The target is the ferredoxin subunit of 3-phenylpropionate/cinnamic acid dioxygenase from Alphaproteobacteria.

Target sequence: MADHIICRTDEIAEGAARRVEIGGRVIAIFNLGHRFAAITNRCPHEGAELCHGKVAAFISADGPGDYRTEDEKIMVRCPWHGWEFDLANGRSYCDPNRMRVKTFDVEVKPGETLAEGPYQAEIFEVRTEDDYVVLSI

Starting minibinder sequence: RFLGDRDHGLFTASYRELRDLFRELSDDADRKIRLLDRLRRRDDEDDDIEIIPIEDRDGRFAYNFRVFYSPRSGLFFVQYERFRLRR

Predicted starting complex, target first:
């Protein structure tokens, strides 16, 4: 289990994703505004890259036509067939067949913290005034 | 959670098949069908689904269709909830 500095937070626009490959794993990292999320970048249905999917709050219904937006439940929608996966836990909405994706821990760390740690600043420039996306595998 | 009985399902359909289904279910089908046209014409900035409620003309069932159009296959992928209405 290791921490990987991916990029500055401002290199991924809000609502956008970055595809990264680390140790043979391809991971999609999403900027959700208030936080980041990371999942395996492969839809379990037919293998579409989820980093190309749209990100939106889930819309649920308590009855016919009775819609509401669940603002805290942020989903990515597969670009090929519209499967929706919860970015917090990787589970699909409509899946009695257990359609889901693996999630990874991702956090934002200040450059000041990273410049003092075991990270190799000379190989990878870390600026103390910036914030960075850090992926734990 | 159900409002009475609720079923969940999914299917794929061509434009014609989904159009014909909406026409079988609803007197207001033309408006619903225009939403299918929007999905086919969408660009990257547009929503890629439509949520289309339909109460069938018999008043026995209501549907919440979640409709996705796949430009890749040319087919609609539809997830729906069906609610049994009380009569």
């Amino acid at each position: 289990m290791a921490d990987h500095i991916i990029c500055r937070t401002d290199e991924i626009a809000e609502g956008a994703a970055r595809r990264v490959e680390i140790g043979g794993r391809v991971i999609a990292i999403f900027n959700l505004g208030h936080r980041f999320a990371a999942i395996t970048n492969r839809c379990p249905h037919e293998g579409a890259e989820l980093c190309h999917g749209k990100v939106a709050a889930f819309i649920s219904a308590d009855g016919p036509g009775d819609y509401r937006t669940e603002d805290e439940k942020i989903m990515v929608r597969c670009p090929w067939h519209g499967w929706e996966f919860d970015l917090a836990n990787g589970r699909s909405y409509c899946d009695p067949n257990r359609m889901r994706v693996k999630t990874f821990d991702v956090e934002v760390k200040p450059g000041e913290t990273l410049a003092e740690g075991p990270y190799q600043a000379e190989i990878f420039e870390v600026r103390t005034e910036d914030d960075y996306v850090v992926l734990s595998i | 959670r159900f409002l009475g009985d609720r079923d969940h399902g999914l299917f794929t359909a061509s434009y014609r098949e989904l159009r014909d289904l909406f026409r079988e279910l609803s007197d207001d089908a033309d408006r619903k069908i225009r939403l299918l046209d929007r999905l086919r014409r969408r660009d990257d900035e547009d929503d890629d689904i439509e949520i289309i409620p339909i109460e069938d003309r018999d008043g026995r069932f209501a549907y919440n269709f979640r409709v996705f159009y796949s430009p890749r296959s040319g087919l609609f992928f539809v997830q729906y909830e069906r609610f049994r209405l009380r009569r």

All structures and outcomes described here are computed rather than measured, and real binding may differ.

## Mutant 1: F68Y

If F68Y is made in the starting design, binding is likely to be poorer. In the parent, meaning the best design so far, Phe68 on strand 3 rests against the target's Arg77, Pro79, Trp80, His81 and Gly82. Tyrosine only grazes Arg77 and Pro79, and the binder's Asp44 loses a backbone hydrogen bond to target Lys54. The patch appears to accommodate the added hydroxyl poorly.

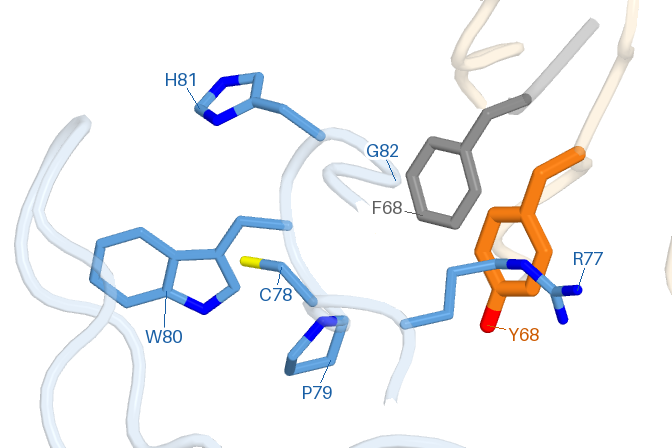
F68Y, with the old side chain in gray, the new one in orange and target residues Arg77 to Gly82 in blue. These views use one predicted model apiece and draw its polar contacts as dashes; the text follows the consensus of the predictions, so the two can differ.

## Mutant 2: F68I and F83L

The binder carrying F68I and F83L is predicted to fall far short of the parent. Both edits remove aromatic rings, one from the patch around target Trp80 and the other, on strand 4, from target Gly63 and Pro64. No reliable pose emerges. Smaller aliphatic groups may cover these surfaces inadequately, although the loss cannot be assigned to either edit.

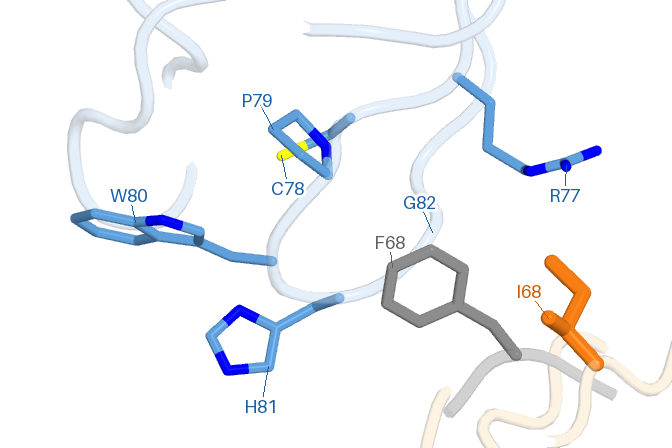
F68I beside target residues Arg77 to Gly82.

## Mutant 3: R6S and F83Q

Together, R6S and F83Q are expected to weaken binding. The binder's Arg6, on strand 1, hydrogen-bonds to the backbone of target Asp62, while its Phe83 covers the adjacent Gly63 and Pro64. Neither replacement keeps a lasting contact. Nearby interactions rearrange, with binder Ala62 leaving target Pro64 and binder Asn64 losing its bond to target Gly63, which suggests a looser hold on this target loop.

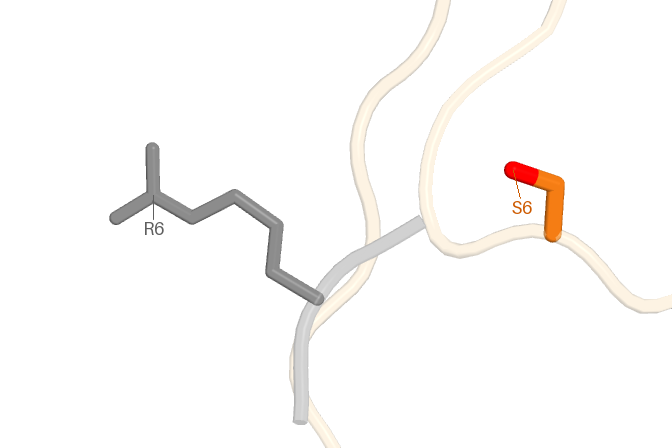
R6S, with the old binder laid onto the new pose and no target residue near enough to be drawn.

## Mutant 4: I49D

The computed verdict on I49D is strongly detrimental. Ile49, in a binder loop, lies against target Arg77, and with aspartate the binder cannot be placed with confidence. An acid might seem a natural partner for arginine, but binder residues 43 to 48 are already all acidic. The edit probably sacrifices useful nonpolar packing while crowding like charges.

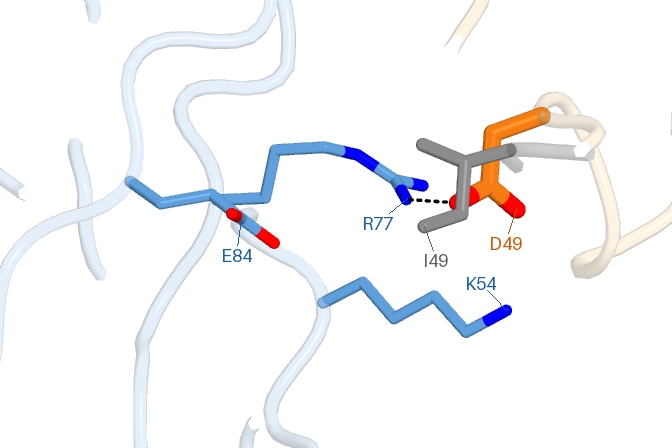
I49D with the target's Lys54, Arg77 and Glu84.

## Mutant 5: S73D

With S73D, binding to the target is likely to be better. The binder's loop residue Ser73 has no persistent target contact, whereas aspartate forms a hydrogen bond to target His81. The carboxylate reaches farther than the serine hydroxyl and is a good acceptor for an imidazole NH, which plausibly explains the gain. This mutant becomes the parent.

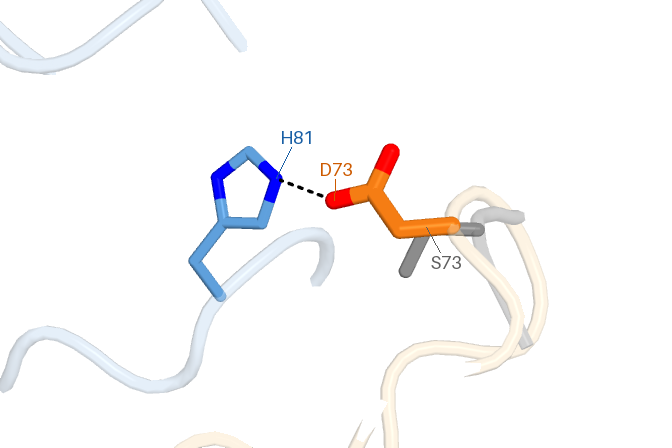
S73D next to the target's His81.

## Mutant 6: P53Y and E81Q

Carrying P53Y and E81Q, the binder outperforms its parent in predicted binding. On strand 2, Pro53 contacts target Tyr67, while the incoming tyrosine lies against target Pro64 and Gly65. On strand 4, Glu81 only brushes target Ala61 and Tyr93, but glutamine hydrogen-bonds to the Ala61 backbone. The binder's Phe83 also gains contact with target Asp62.

Aromatic rings pack well against proline, and an amide can donate a hydrogen bond where a carboxylate cannot, so either edit could be responsible. Both are carried forward.

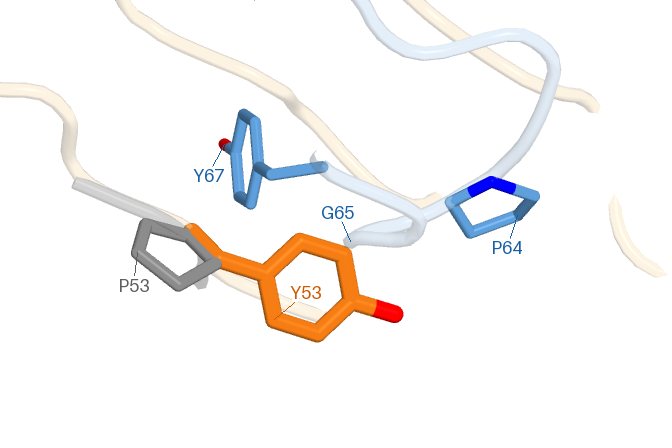
P53Y with the target's Pro64, Gly65 and Tyr67.

## Mutant 7: Q81I

Q81I is expected to weaken binding greatly. Isoleucine gives up the hydrogen bond to the backbone of target Ala61 and settles against target Tyr93. The binder's Phe2 and Ala62 also leave target Pro64, and its Arg72 loses a salt bridge to target Glu46. Glutamine seems to anchor the target loop in a way that the new nonpolar contact cannot replace.

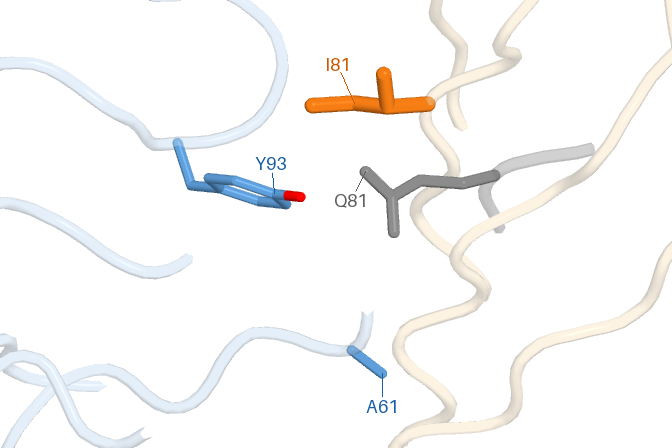
Q81I with the target's Ala61 and Tyr93.

## Mutant 8: E45Q and D48E

The prediction for E45Q with D48E is unfavorable. In the binder's acidic loop, position 45 loses a marginal contact with target Lys54. Glu48 preserves the aspartate's packing against target Lys54 and Arg77 and its salt bridge to the latter, but binder Asp47 loses its own bridge to Arg77. The longer side chain may disturb its neighbor, or the reduced negative charge may matter.

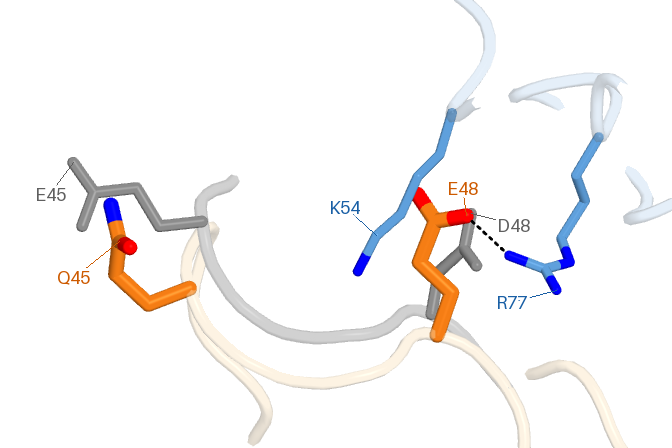
D48E and E45Q near the target's Lys54 and Arg77.

## Mutant 9: E45D

If E45D is made, binding is likely to be comparable. The shorter acid keeps the charge but gives up the faint contact with target Lys54, suggesting that this contact contributes little. The salt bridge from binder Arg72 to target Glu46 also disappears without evident cost. The parent is retained.

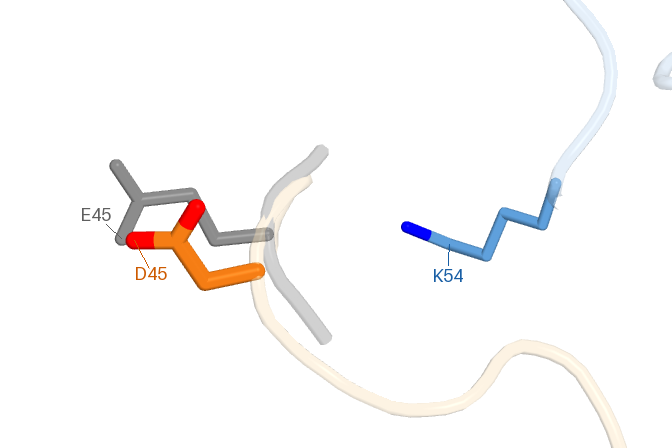
E45D near the target's Lys54.

## Mutant 10: D48F

The binder bearing D48F is modelled as binding far less well than the parent. Its original Asp48 nestles against target Lys54 and Arg77 and pairs with the arginine's charge, whereas phenylalanine makes no stable target contact. The backbone hydrogen bonds from binder Asp44 and Asp46 to Lys54 vanish too, so Asp48 probably helps seat the whole loop. A new contact between binder His8 and target Tyr93 does not compensate.

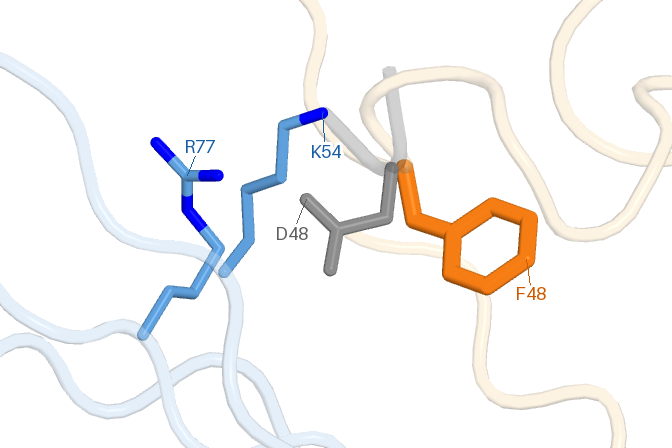
D48F with the target's Lys54 and Arg77.

## Mutant 11: D44E and Y53R

D44E combined with Y53R is expected to weaken binding severely. The direct contacts do not explain this: binder position 44 keeps its backbone hydrogen bond to target Lys54, and position 53 still meets target Pro64 and Gly65. Elsewhere, binder Asn64 loses its bonds to the backbone of target Gly63 and Gly65, and binder Phe2 leaves Pro64. The damage may therefore be indirect, and could stem from either edit.

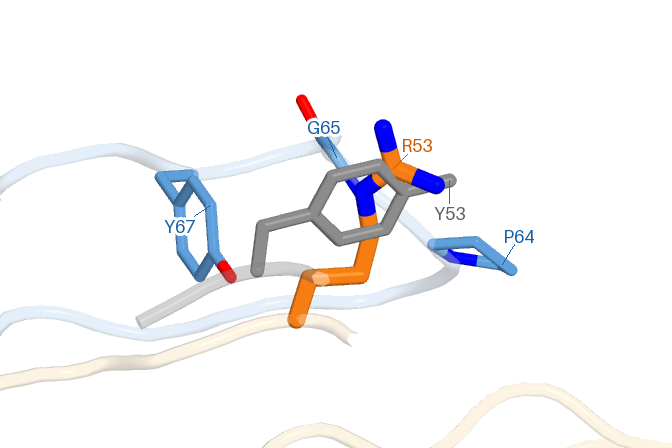
Y53R with the target's Pro64, Gly65 and Tyr67.

## Mutant 12: R66M and F68Y

For R66M with F68Y, the computed verdict is highly detrimental. Arg66, on binder strand 3, lies against target Phe58, hydrogen-bonds to the backbone of target Ile59 and forms a salt bridge with target Glu84. Methionine merely rests against Glu84. Binder Tyr68 gains a bond to the backbone of target Pro79 but leaves target Arg77 and Trp80, and binder Asp47 loses its bridge to Arg77. Removing the positive charge plausibly adds to the penalty seen for F68Y in an earlier parent, although R66M is not tested alone.

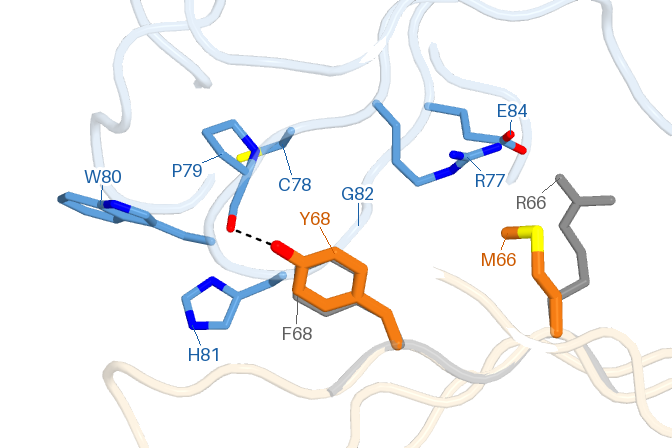
F68Y and R66M with target residues Arg77 to Gly82 and Glu84.

## Mutant 13: D73Y

If D73Y is introduced, binding is likely to be poorer. Tyrosine exchanges the hydrogen bond to target His81 for packing against that ring and a hydrogen bond to target Glu46. Meanwhile binder Arg72 loses its bridge to Glu46, and binder Phe2 and Ala62 withdraw from target Pro64. The bulky residue may fit locally at the expense of the wider interface.

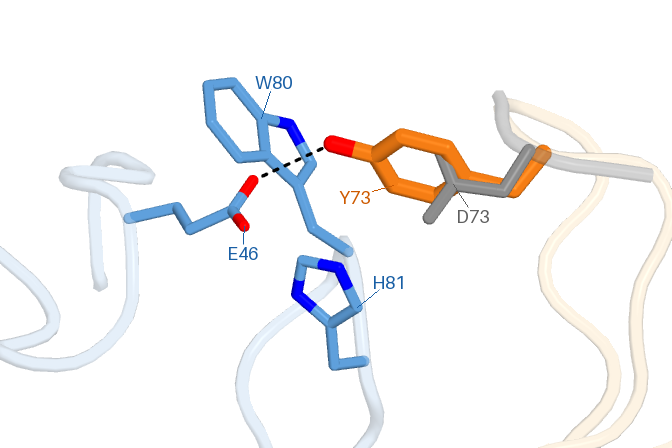
D73Y with the target's Glu46, Trp80 and His81.

## Mutant 14: R72H

The binder carrying R72H matches the parent in predicted binding. At this loop position, histidine preserves the packing against target Trp80 but not the salt bridge to target Glu46. As with E45D, the bridge appears dispensable, so its loss is unlikely to explain the results for Q81I and D73Y. The edit is not adopted.

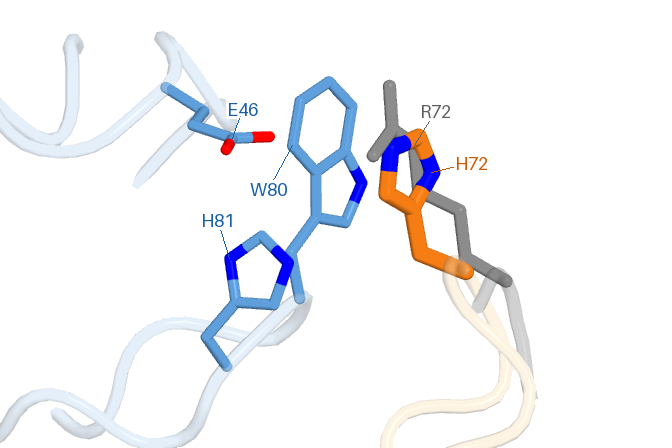
R72H with the target's Glu46, Trp80 and His81.

## Mutant 15: Y53L

Y53L is expected to weaken binding. Tyrosine spans target Pro64 and Gly65, whereas leucine reaches only the proline, which also loses its contact with binder Phe2. This single edit suggests that a broad, flat ring suits the proline and glycine surface better than a branched aliphatic group does.

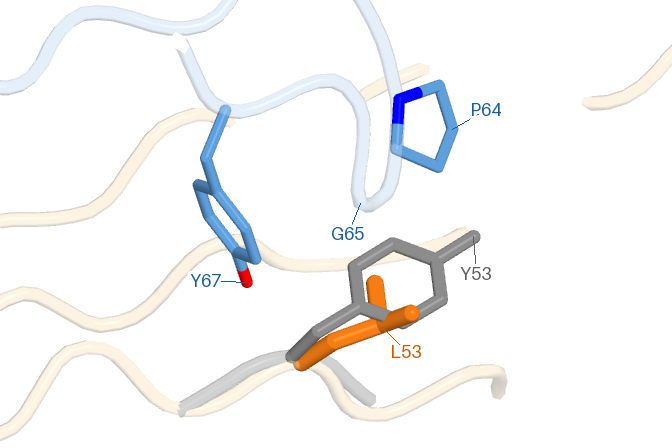
Y53L with the target's Pro64, Gly65 and Tyr67.

## Mutant 16: R66K

The predicted effect of R66K is inconsequential. Lysine keeps the hydrogen bond to the backbone of target Ile59 and the salt bridge to target Glu84, while losing both the contact with target Phe58 and the proximity to the target's like-charged Arg77. New hydrogen bonds link the backbone of binder Phe65 to target Tyr67, and binder Gln79 to Glu84. Either cationic donor seems adequate, and the parent keeps arginine.

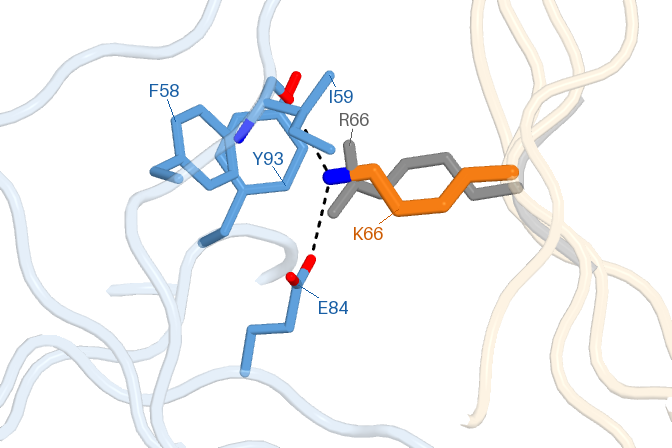
R66K with the target's Phe58, Ile59, Glu84 and Tyr93.

## Mutant 17: F77Y

With F77Y, binding is likely to remain comparable. Either ring at this strand 4 position lies against target His81, so a hydroxyl appears better tolerated here than at binder position 68. Binder Arg72 loses its bridge to target Glu46, and binder Asp73 its hydrogen bond to His81, which cautions against crediting that bond alone for the benefit of S73D. The parent is unchanged.

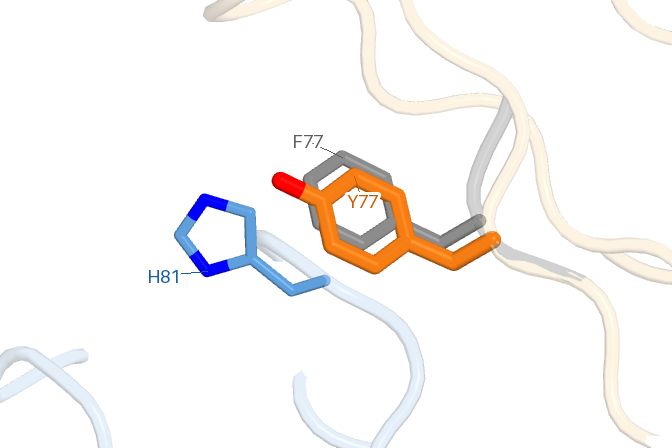
F77Y beside the target's His81.

## Mutant 18: I51F

The binder bearing I51F is predicted to outperform the parent. On strand 2, the parent's Ile51 contacts target Tyr67, while phenylalanine also reaches target Ile59. Binder Ile52 and Phe65 gain backbone hydrogen bonds to Tyr67, and binder Arg66 is no longer close to target Arg77. The larger ring probably fills the space more fully and helps align the neighboring backbone. The edit is kept.

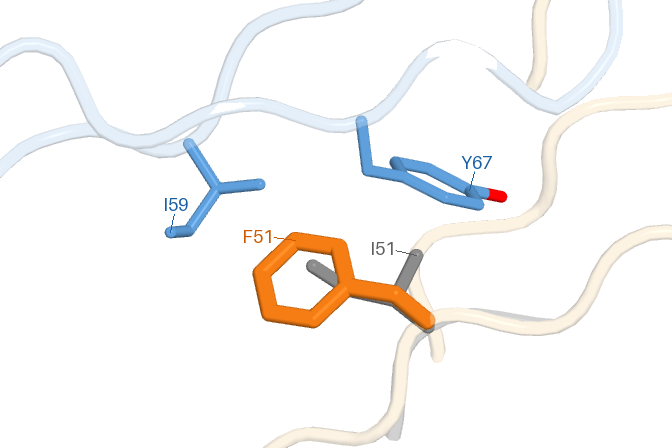
I51F with the target's Ile59 and Tyr67.

## The resulting design and the target's preferences

Mutant 18 is the best design overall, combining I51F, P53Y, S73D and E81Q. Its interface is modelled with confidence, and its predicted binding is far better than that of the starting design.

Final sequence: RFLGDRDHGLFTASYRELRDLFRELSDDADRKIRLLDRLRRRDDEDDDIEFIYIEDRDGRFAYNFRVFYSPRDGLFFVQYQRFRLRR

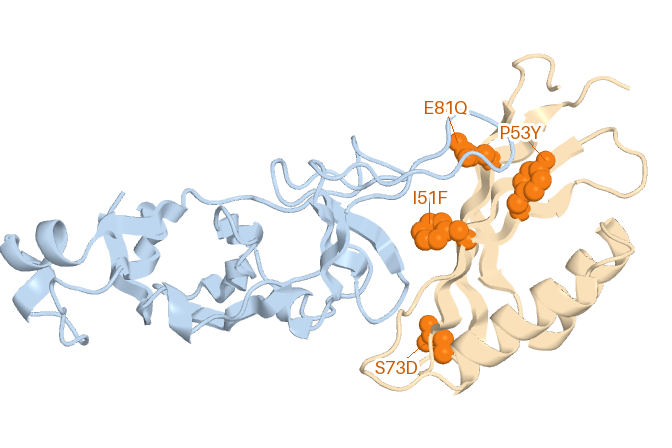
The final complex, with the target in pale blue, the binder in pale orange and the side chains that differ from the start as orange spheres.

Along the target loop from Phe58 to Tyr67, the predictions favor aromatic rings at binder positions 51, 53 and 83, although the evidence for 83 comes only from paired edits. These rings are accompanied by the amides of binder Asn64 and Gln81, which bond to the target backbone. Leucine at 53 and especially isoleucine at 81 are disfavored. Binder position 66 accepts arginine or lysine, either of which links target Ile59 and Glu84.

Around target Trp80 and His81, the predictions favor phenylalanine over tyrosine at binder position 68, and aspartate over serine or tyrosine at 73. There is more latitude at 72, which tolerates histidine, and at 77, which tolerates tyrosine.

Opposite the target's Lys54 and Arg77, the favored arrangement is an acidic binder loop, with either acid at 45, aspartate at 48 and the nonpolar Ile49 beside it. Charge and packing appear to have separate places here, since both a hydrophobic ring at 48 and an acid at 49 are predicted to weaken binding sharply.